Client: The target is superoxide dismutase [Cu-Zn] from Clostridia, with this sequence: MDNSCKKYDIQKVFSNYNPSKPDAYAKIQGGPLGPCIKGMVYLYQLDEGVYVKAYITGIPNKNNQTSSFHGFHIHEVGDCSVGNEKEPFMAAKSHYNPTKVEHPMHAGDLPPILSADGVGLLSTFSNRFTVDEIIGKSFIIHEGYDDFTSQPAGNAGARLACGLIVSNYM

The starting minibinder is: MEIILRVTQSEEKAREIADLFRDFDVTMEPLGDDVSLIRVDFDPRREGVRIYRVLERVAREFGLSELIWRDPN

The predicted pose of the binder on its target:
């Protein structure tokens, strides 16, 4: 970690930041390939599915990158150990895929996060999982965009950040 | 898959944004008070990368809109 990371005022960059009583959440922290990434993902169980809201800062802006979108997936194991610094977060294993289908139809396959000036916001509604079934799994943000076709992970590249999904009762 | 943009700009500006999606299945509903909903239905496998380009352009030219992805499956 270094102190050169750009600082963000969450209330200013997310004009409607008011996370009310999620059923679960994850604290996103960057690994060695995205050391300035941090944020929160909030999960809300609804009658017809799960509402997922991600608030991310510190997303790197690489020279000559071809997209501002970053792959975003639920991985089956909630272990955010860095391990190999050149291939971090492999302990989280594969995309959450209880129905044994191909990308992009894994239960854990979410829409990507759009980054502007290092800030990312995602709002998505999914009926592929319940909040309870993903507690104890992890979110991972990828270096590149998810192409929606390549196996097994949309050719989204390296894993930049990880967050353990925990329940929010009390 | 559907995306929904809640645009809080003039109806004229919202129409300009919707026109960027003209090659997709797009609708626009002005709600009054400078709020419009733009809905785009698309097939991620055939159109996903193309929709990234339009969304990046919207963000660049008009700023980030409130964007919701609805994944039916």

Consultant: All structures and binding effects here are predictions rather than measurements, and they may be mistaken.

Client: What happens with R70K and D71A in the binder?

Consultant: The design ranks lower than the start. Position 70, on the binder's fourth strand, only grazes the target's Phe125 as either residue. Asp71, in the loop just beyond, makes a backbone hydrogen bond with Phe125 and a salt bridge with the target's Arg128, and alanine loses both. That is the likelier cause, though the changes come together.

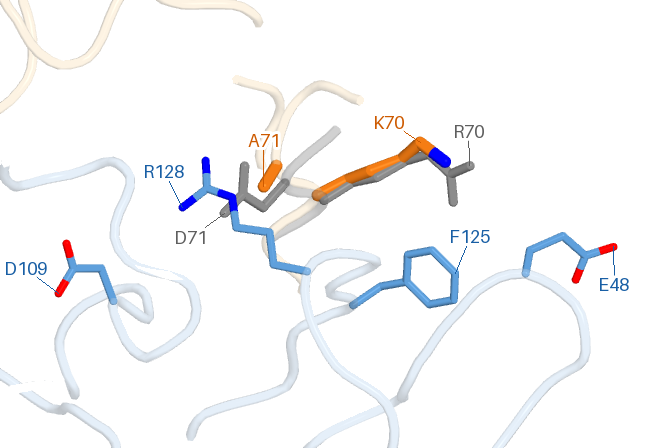
R70K and D71A near the target's Phe125 and Arg128, with old side chains gray, new ones orange and target residues blue. In every panel, a dashed line is a polar contact in that particular model; the text counts only contacts that most of the models share.

Client: And D71P on the starting design?

Consultant: It also ranks lower. Proline has neither a charge for the target's Arg128 nor a backbone NH to donate. The salt bridge and the bond to Phe125 disappear, leaving faint contact with Thr124 and Phe125.

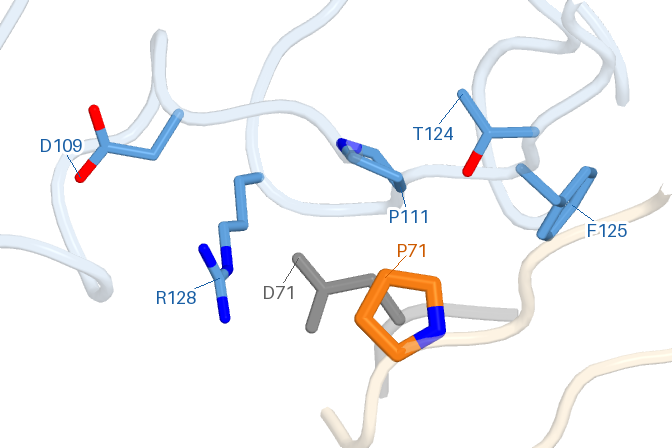
D71P beside the target's Thr124, Phe125 and Arg128.

Client: How about L67A with W69Y?

Consultant: The pair is computed to be unfavorable. Both sit on the fourth strand, where position 67 hardly reaches the target's Ser123 before or after. The binder's Trp69 rests against the target's Phe69, Pro111, Pro112, Leu122 and Thr124. Tyrosine preserves the backbone bonds to the target strand but loses Phe69 and Pro112.

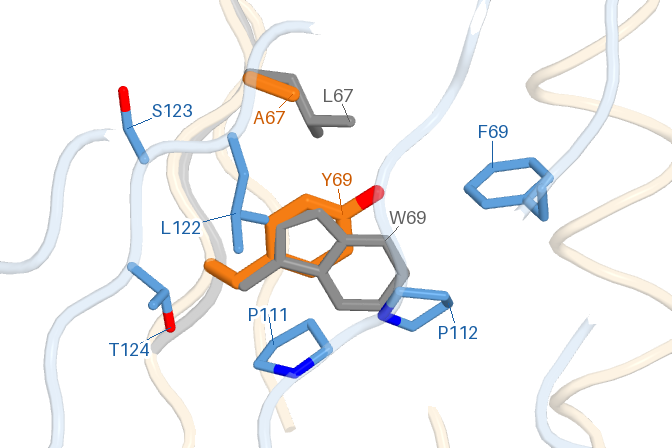
L67A and W69Y by the target's Phe69, Pro111, Pro112 and Ser123.

Client: What does W69Y do alone?

Consultant: It ranks lower too, so the starting design stays. The target's Phe69 and Pro112 again drop out of reach while the strand pairing holds. Tryptophan's larger double ring probably covers this nonpolar patch better.

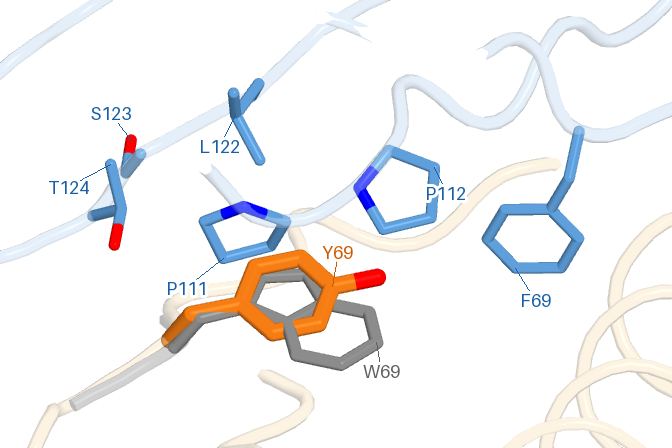
W69Y among the target's Phe69, Pro111, Pro112 and Leu122.

Client: What about Y52L?

Consultant: This design ranks far higher and becomes the current lead. Tyr52, on the binder's second helix, lies against the target's Phe69, Pro112, Tyr145, Asp146 and Phe148, hydrogen bonding to the Asp146 backbone. Leucine gives up Asp146 but keeps the rest. Meanwhile the binder's Val49 gains contact with the target's Asp147, and Asp71 gains a hydrogen bond to the target's Ser126. A smaller nonpolar side chain may let the binder settle better, outweighing the lost bond.

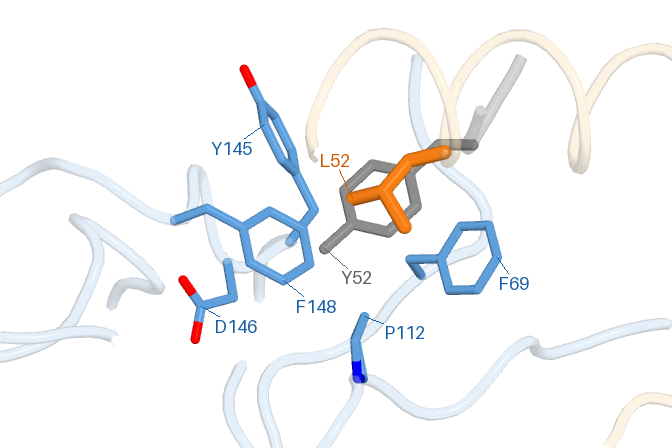
Y52L amid the target's Phe69, Pro112, Tyr145, Asp146 and Phe148.

Client: With Leu52 in place, how do I68P and N73T fare?

Consultant: They rank far lower, and no reliable bound arrangement emerges. In the current lead, Ile68 rests on the target's Ser123, while the terminal Asn73 skims Glu48 and Asn127. Proline could distort the strand that pairs with the target, but there are no trustworthy new contacts to confirm that or separate the changes.

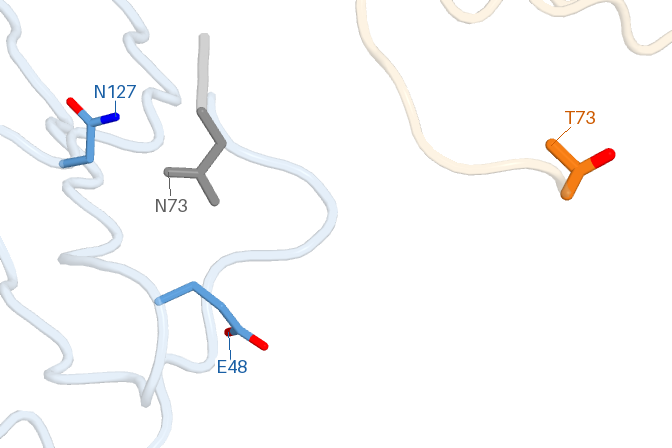
N73T laid onto the earlier design's pose, near the target's Glu48 and Asn127.

Client: And L52R together with D71P?

Consultant: That is computed to be strongly unfavorable, and the binder shifts on the target. Arg52 retains the target's Phe69 and Tyr145 but loses Pro112 and Phe148, bringing a charge to a largely nonpolar site. Pro71 forfeits the hydrogen bonds to the target's Phe125, Ser126 and Asn127, plus the Arg128 salt bridge. Either change could be responsible.

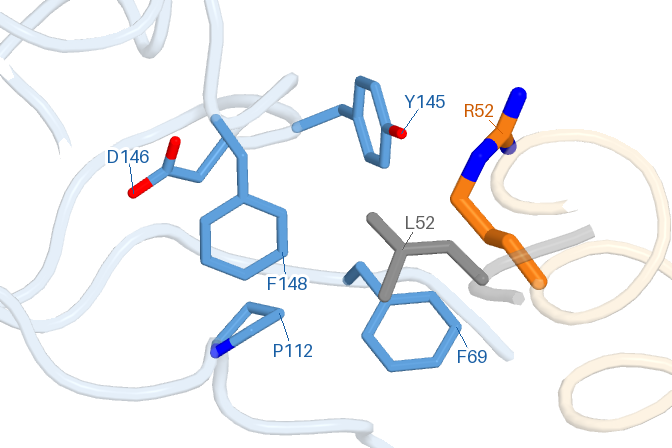
L52R near the target's Phe69, Pro112, Tyr145 and Phe148.

Client: What if the current lead takes only D71P?

Consultant: It still ranks far lower. Asp71's network from the target's Phe125 to Arg128 gives way to glancing contact with Pro111, Thr124 and Phe125. Proline is sufficient for a large drop, so the previous design says little about Arg52 itself.

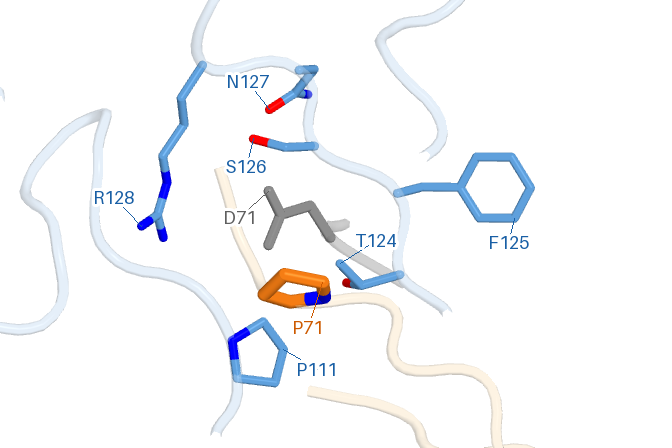
D71P alongside the target's stretch from Thr124 to Arg128.

Client: Does Q9V matter?

Consultant: The ranking is about the same, so Gln9 stays. Neither glutamine nor valine in this binder loop makes lasting contact with the target.

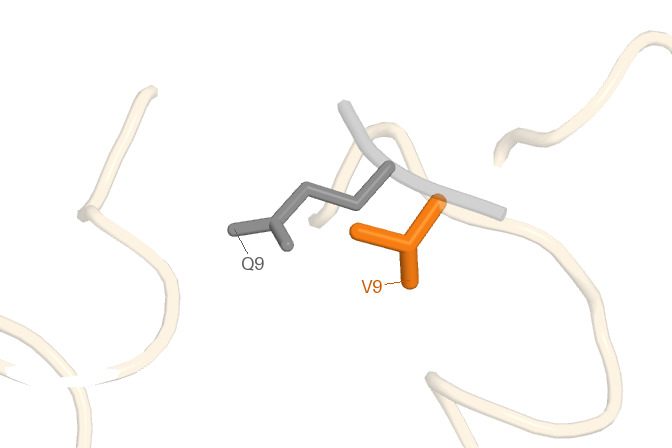
Q9V, with no target residue close enough to draw.

Client: How about E56D and A59L, on the second helix?

Consultant: They come out roughly level with the current lead and are not kept. Glu56 hydrogen bonds to the target's Ser67 and the Ser68 backbone, and leans on Phe69. Aspartate does all that and adds a bond to Ser68. Ala59 just reaches the target's Leu114, and leucine makes only light contact with it and nearby residues. The binder's Leu52 loses Pro112, so gains and losses may cancel.

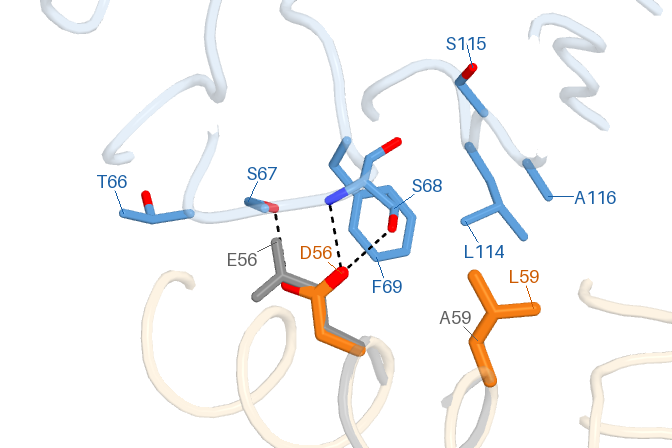
E56D and A59L by the target's Ser67, Ser68, Phe69 and Leu114.

Client: What comes of P44W with L55Q?

Consultant: The design ranks far lower, with a displaced binding pose. Both changes are on the second helix. Pro44 contacts the target's Phe148, and tryptophan adds Pro104. Leu55 sits against the target's Phe69, which the polar glutamine scarcely meets. The binder's Trp69 also loses its backbone bond with the target's Ser123. Excess bulk at 44, lost nonpolar contact at 55, or both could explain it.

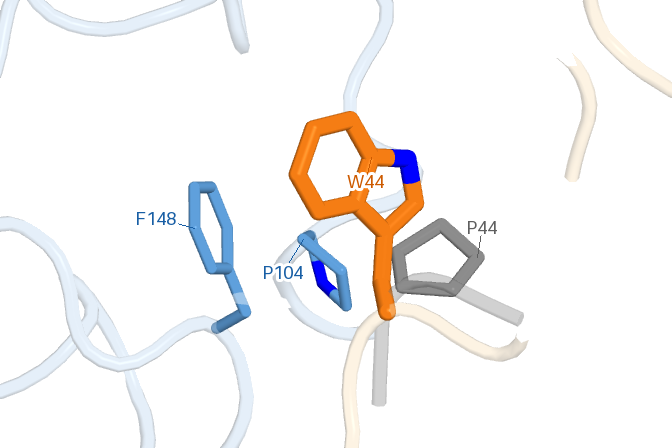
P44W next to the target's Pro104 and Phe148.

Client: And L67Q with D71E?

Consultant: These are computed to be highly unfavorable. Position 67 has only marginal target contact with either residue. Glu71 keeps the salt bridge to the target's Arg128 but loses the hydrogen bonds to Phe125, Ser126 and Asn127, and the binder's Pro72 loses its backbone bond to Asn127. This suggests aspartate's short reach matters as well as its charge, although Gln67 may contribute.

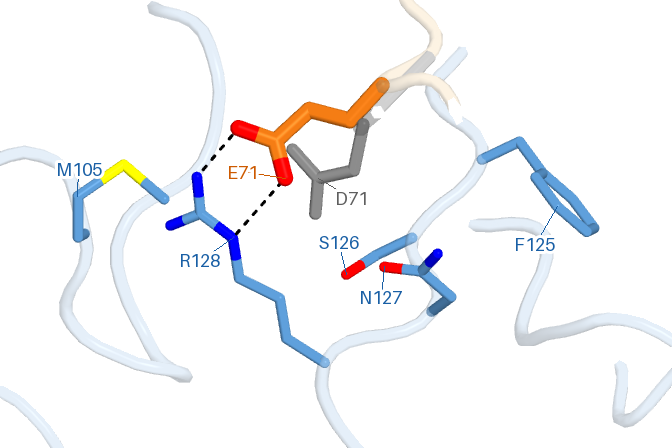
D71E near the target's Phe125, Ser126, Asn127 and Arg128.

Client: What about M28L?

Consultant: It leaves the ranking essentially unchanged, and Met28 is retained. This position on the binder's second strand has no persistent target contact with either side chain.

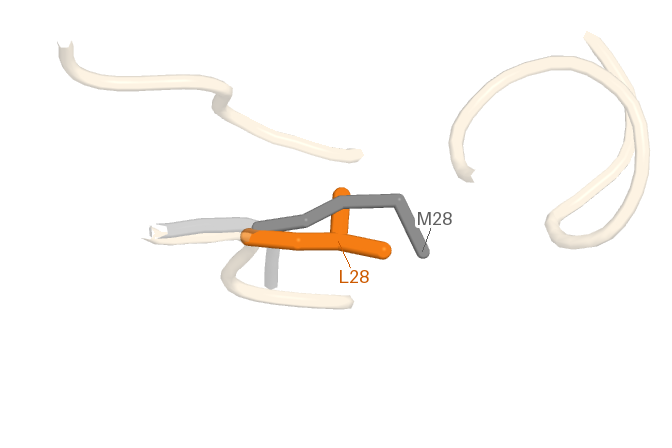
M28L, with no target residue near enough to show.

Client: How does D71R do?

Consultant: It ranks lower. Arginine puts a positive charge beside the target's Arg128, replacing the salt bridge with likely repulsion, and loses the bonds to Ser126 and Asn127. It does keep the backbone bond with Phe125 and finds the backbones of the target's Pro104 and Asp109. That may be why it costs less than proline on this same lead.

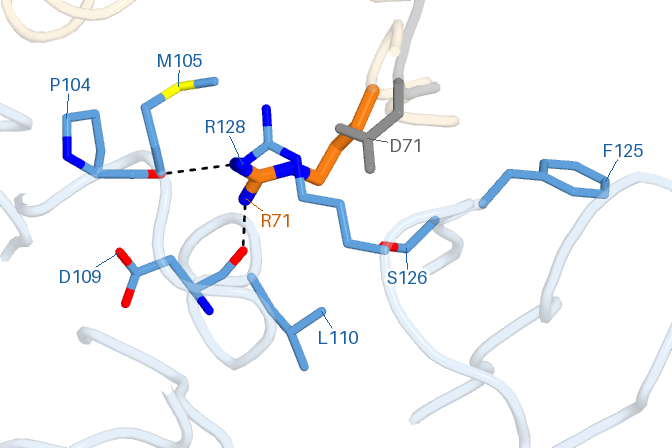
D71R among the target's Pro104, Asp109, Phe125 and Arg128.

Client: What happens with P44L and L64I?

Consultant: This pair is computed to be favorable, and the current lead now carries both along with Leu52. Leu44 keeps proline's contact with the target's Phe148 and extends to Pro104. Position 64, in a binder loop, only brushes the target's Leu114 before and after. The added nonpolar contact at 44 is the more plausible source, but neither change appears alone. Trp44 reached the same target residues in a design that fell, so that contact is no guarantee.

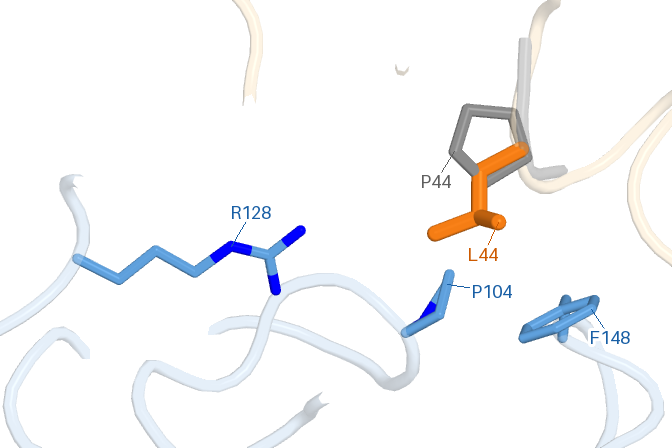
P44L near the target's Pro104, Arg128 and Phe148.

Client: And V49A on that design?

Consultant: It ranks lower. Val49, on the second helix, fits against the target's Tyr145 and Asp147, whereas alanine loses Tyr145 and barely reaches Asp147 and Phe148. A single methyl group seems too small to fill the space.

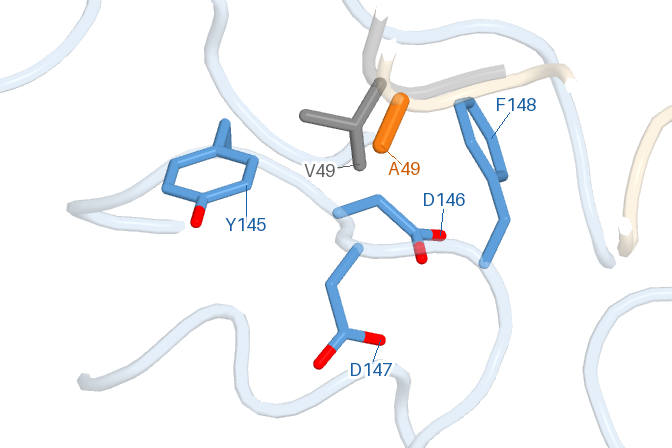
V49A facing the target's Tyr145, Asp147 and Phe148.

Client: What does R70K do by itself?

Consultant: It ranks about level with the current lead, which keeps Arg70. Both long, positive side chains lie against the target's Phe125. Although the background differs, this supports the idea that D71A caused the drop when the two were combined.

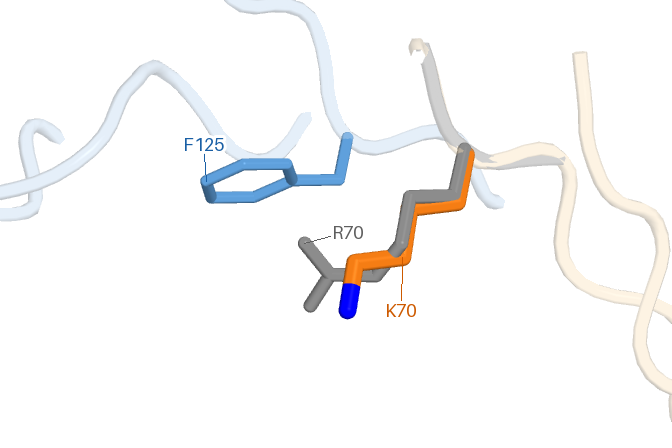
R70K against the target's Phe125.

Client: How do R45H and E56R fare?

Consultant: They rank far lower. On the second helix, His45 trades arginine's contact with the target's Pro104 for Thr149. Arg56 still meets the target's Phe69 but exchanges the bonds to the Ser67 side chain and Ser68 backbone for bonds to Gln65 and the Ser67 backbone. The binder's Asp71 also loses its hydrogen bonds to the target's Ser126 and Asn127. A long, positive residue may suit the serine loop poorly, though His45 could share the blame.

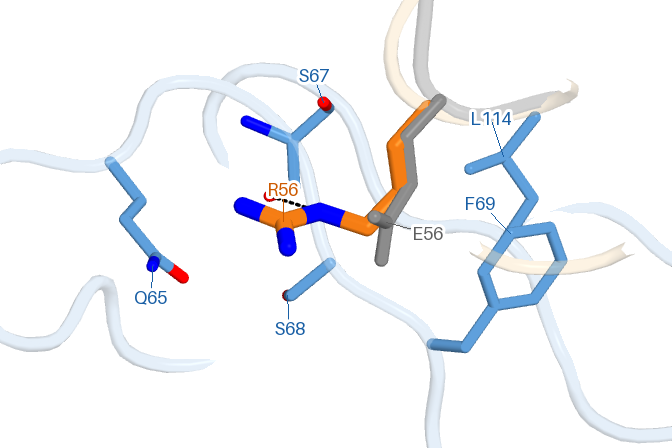
E56R by the target's Gln65, Ser67, Ser68 and Phe69.

Client: Which design is best overall?

Consultant: The one carrying P44L, Y52L and L64I. It ranks far higher than the start, and its interface is predicted with confidence.

Its sequence is: MEIILRVTQSEEKAREIADLFRDFDVTMEPLGDDVSLIRVDFDLRREGVRILRVLERVAREFGISELIWRDPN

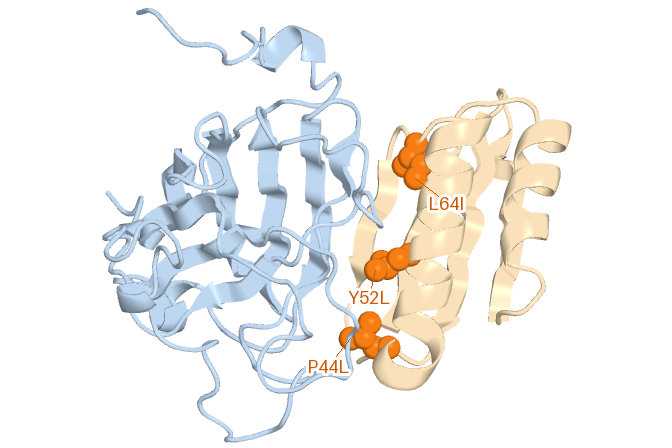
The final complex, with the target pale blue, the binder pale orange and side chains that differ from the start as orange spheres.

Client: So what does this target want from a binder?

Consultant: The predictions favor a helix covering a largely nonpolar surface, beside a strand paired with the target's Ser123 to Phe125.

On the helix, they favor a compact nonpolar residue at 52, with leucine against the target's Phe69, Pro112, Tyr145 and Phe148. Position 49 prefers valine to alanine against Tyr145 and Asp147. With less certainty, because the evidence comes from paired changes, they favor Leu44 against Pro104 and Phe148, Arg45 on Pro104, Leu55 on Phe69, and an acidic residue at 56 for Ser67 and Ser68.

On the strand, they favor the broad ring of Trp69 over the target's Pro111, Pro112 and Thr124, while position 70 accepts arginine or lysine. Just beyond, Asp71 combines hydrogen bonds to the target's Phe125, Ser126 and Asn127 with a salt bridge to Arg128, and every design replacing it ranks lower.

The predictions argue against shrinking the binder's Val49 or Trp69, and against proline or a positive charge at 71. More tentatively, they disfavor proline within the pairing strand, a polar residue at 55 and arginine at 56.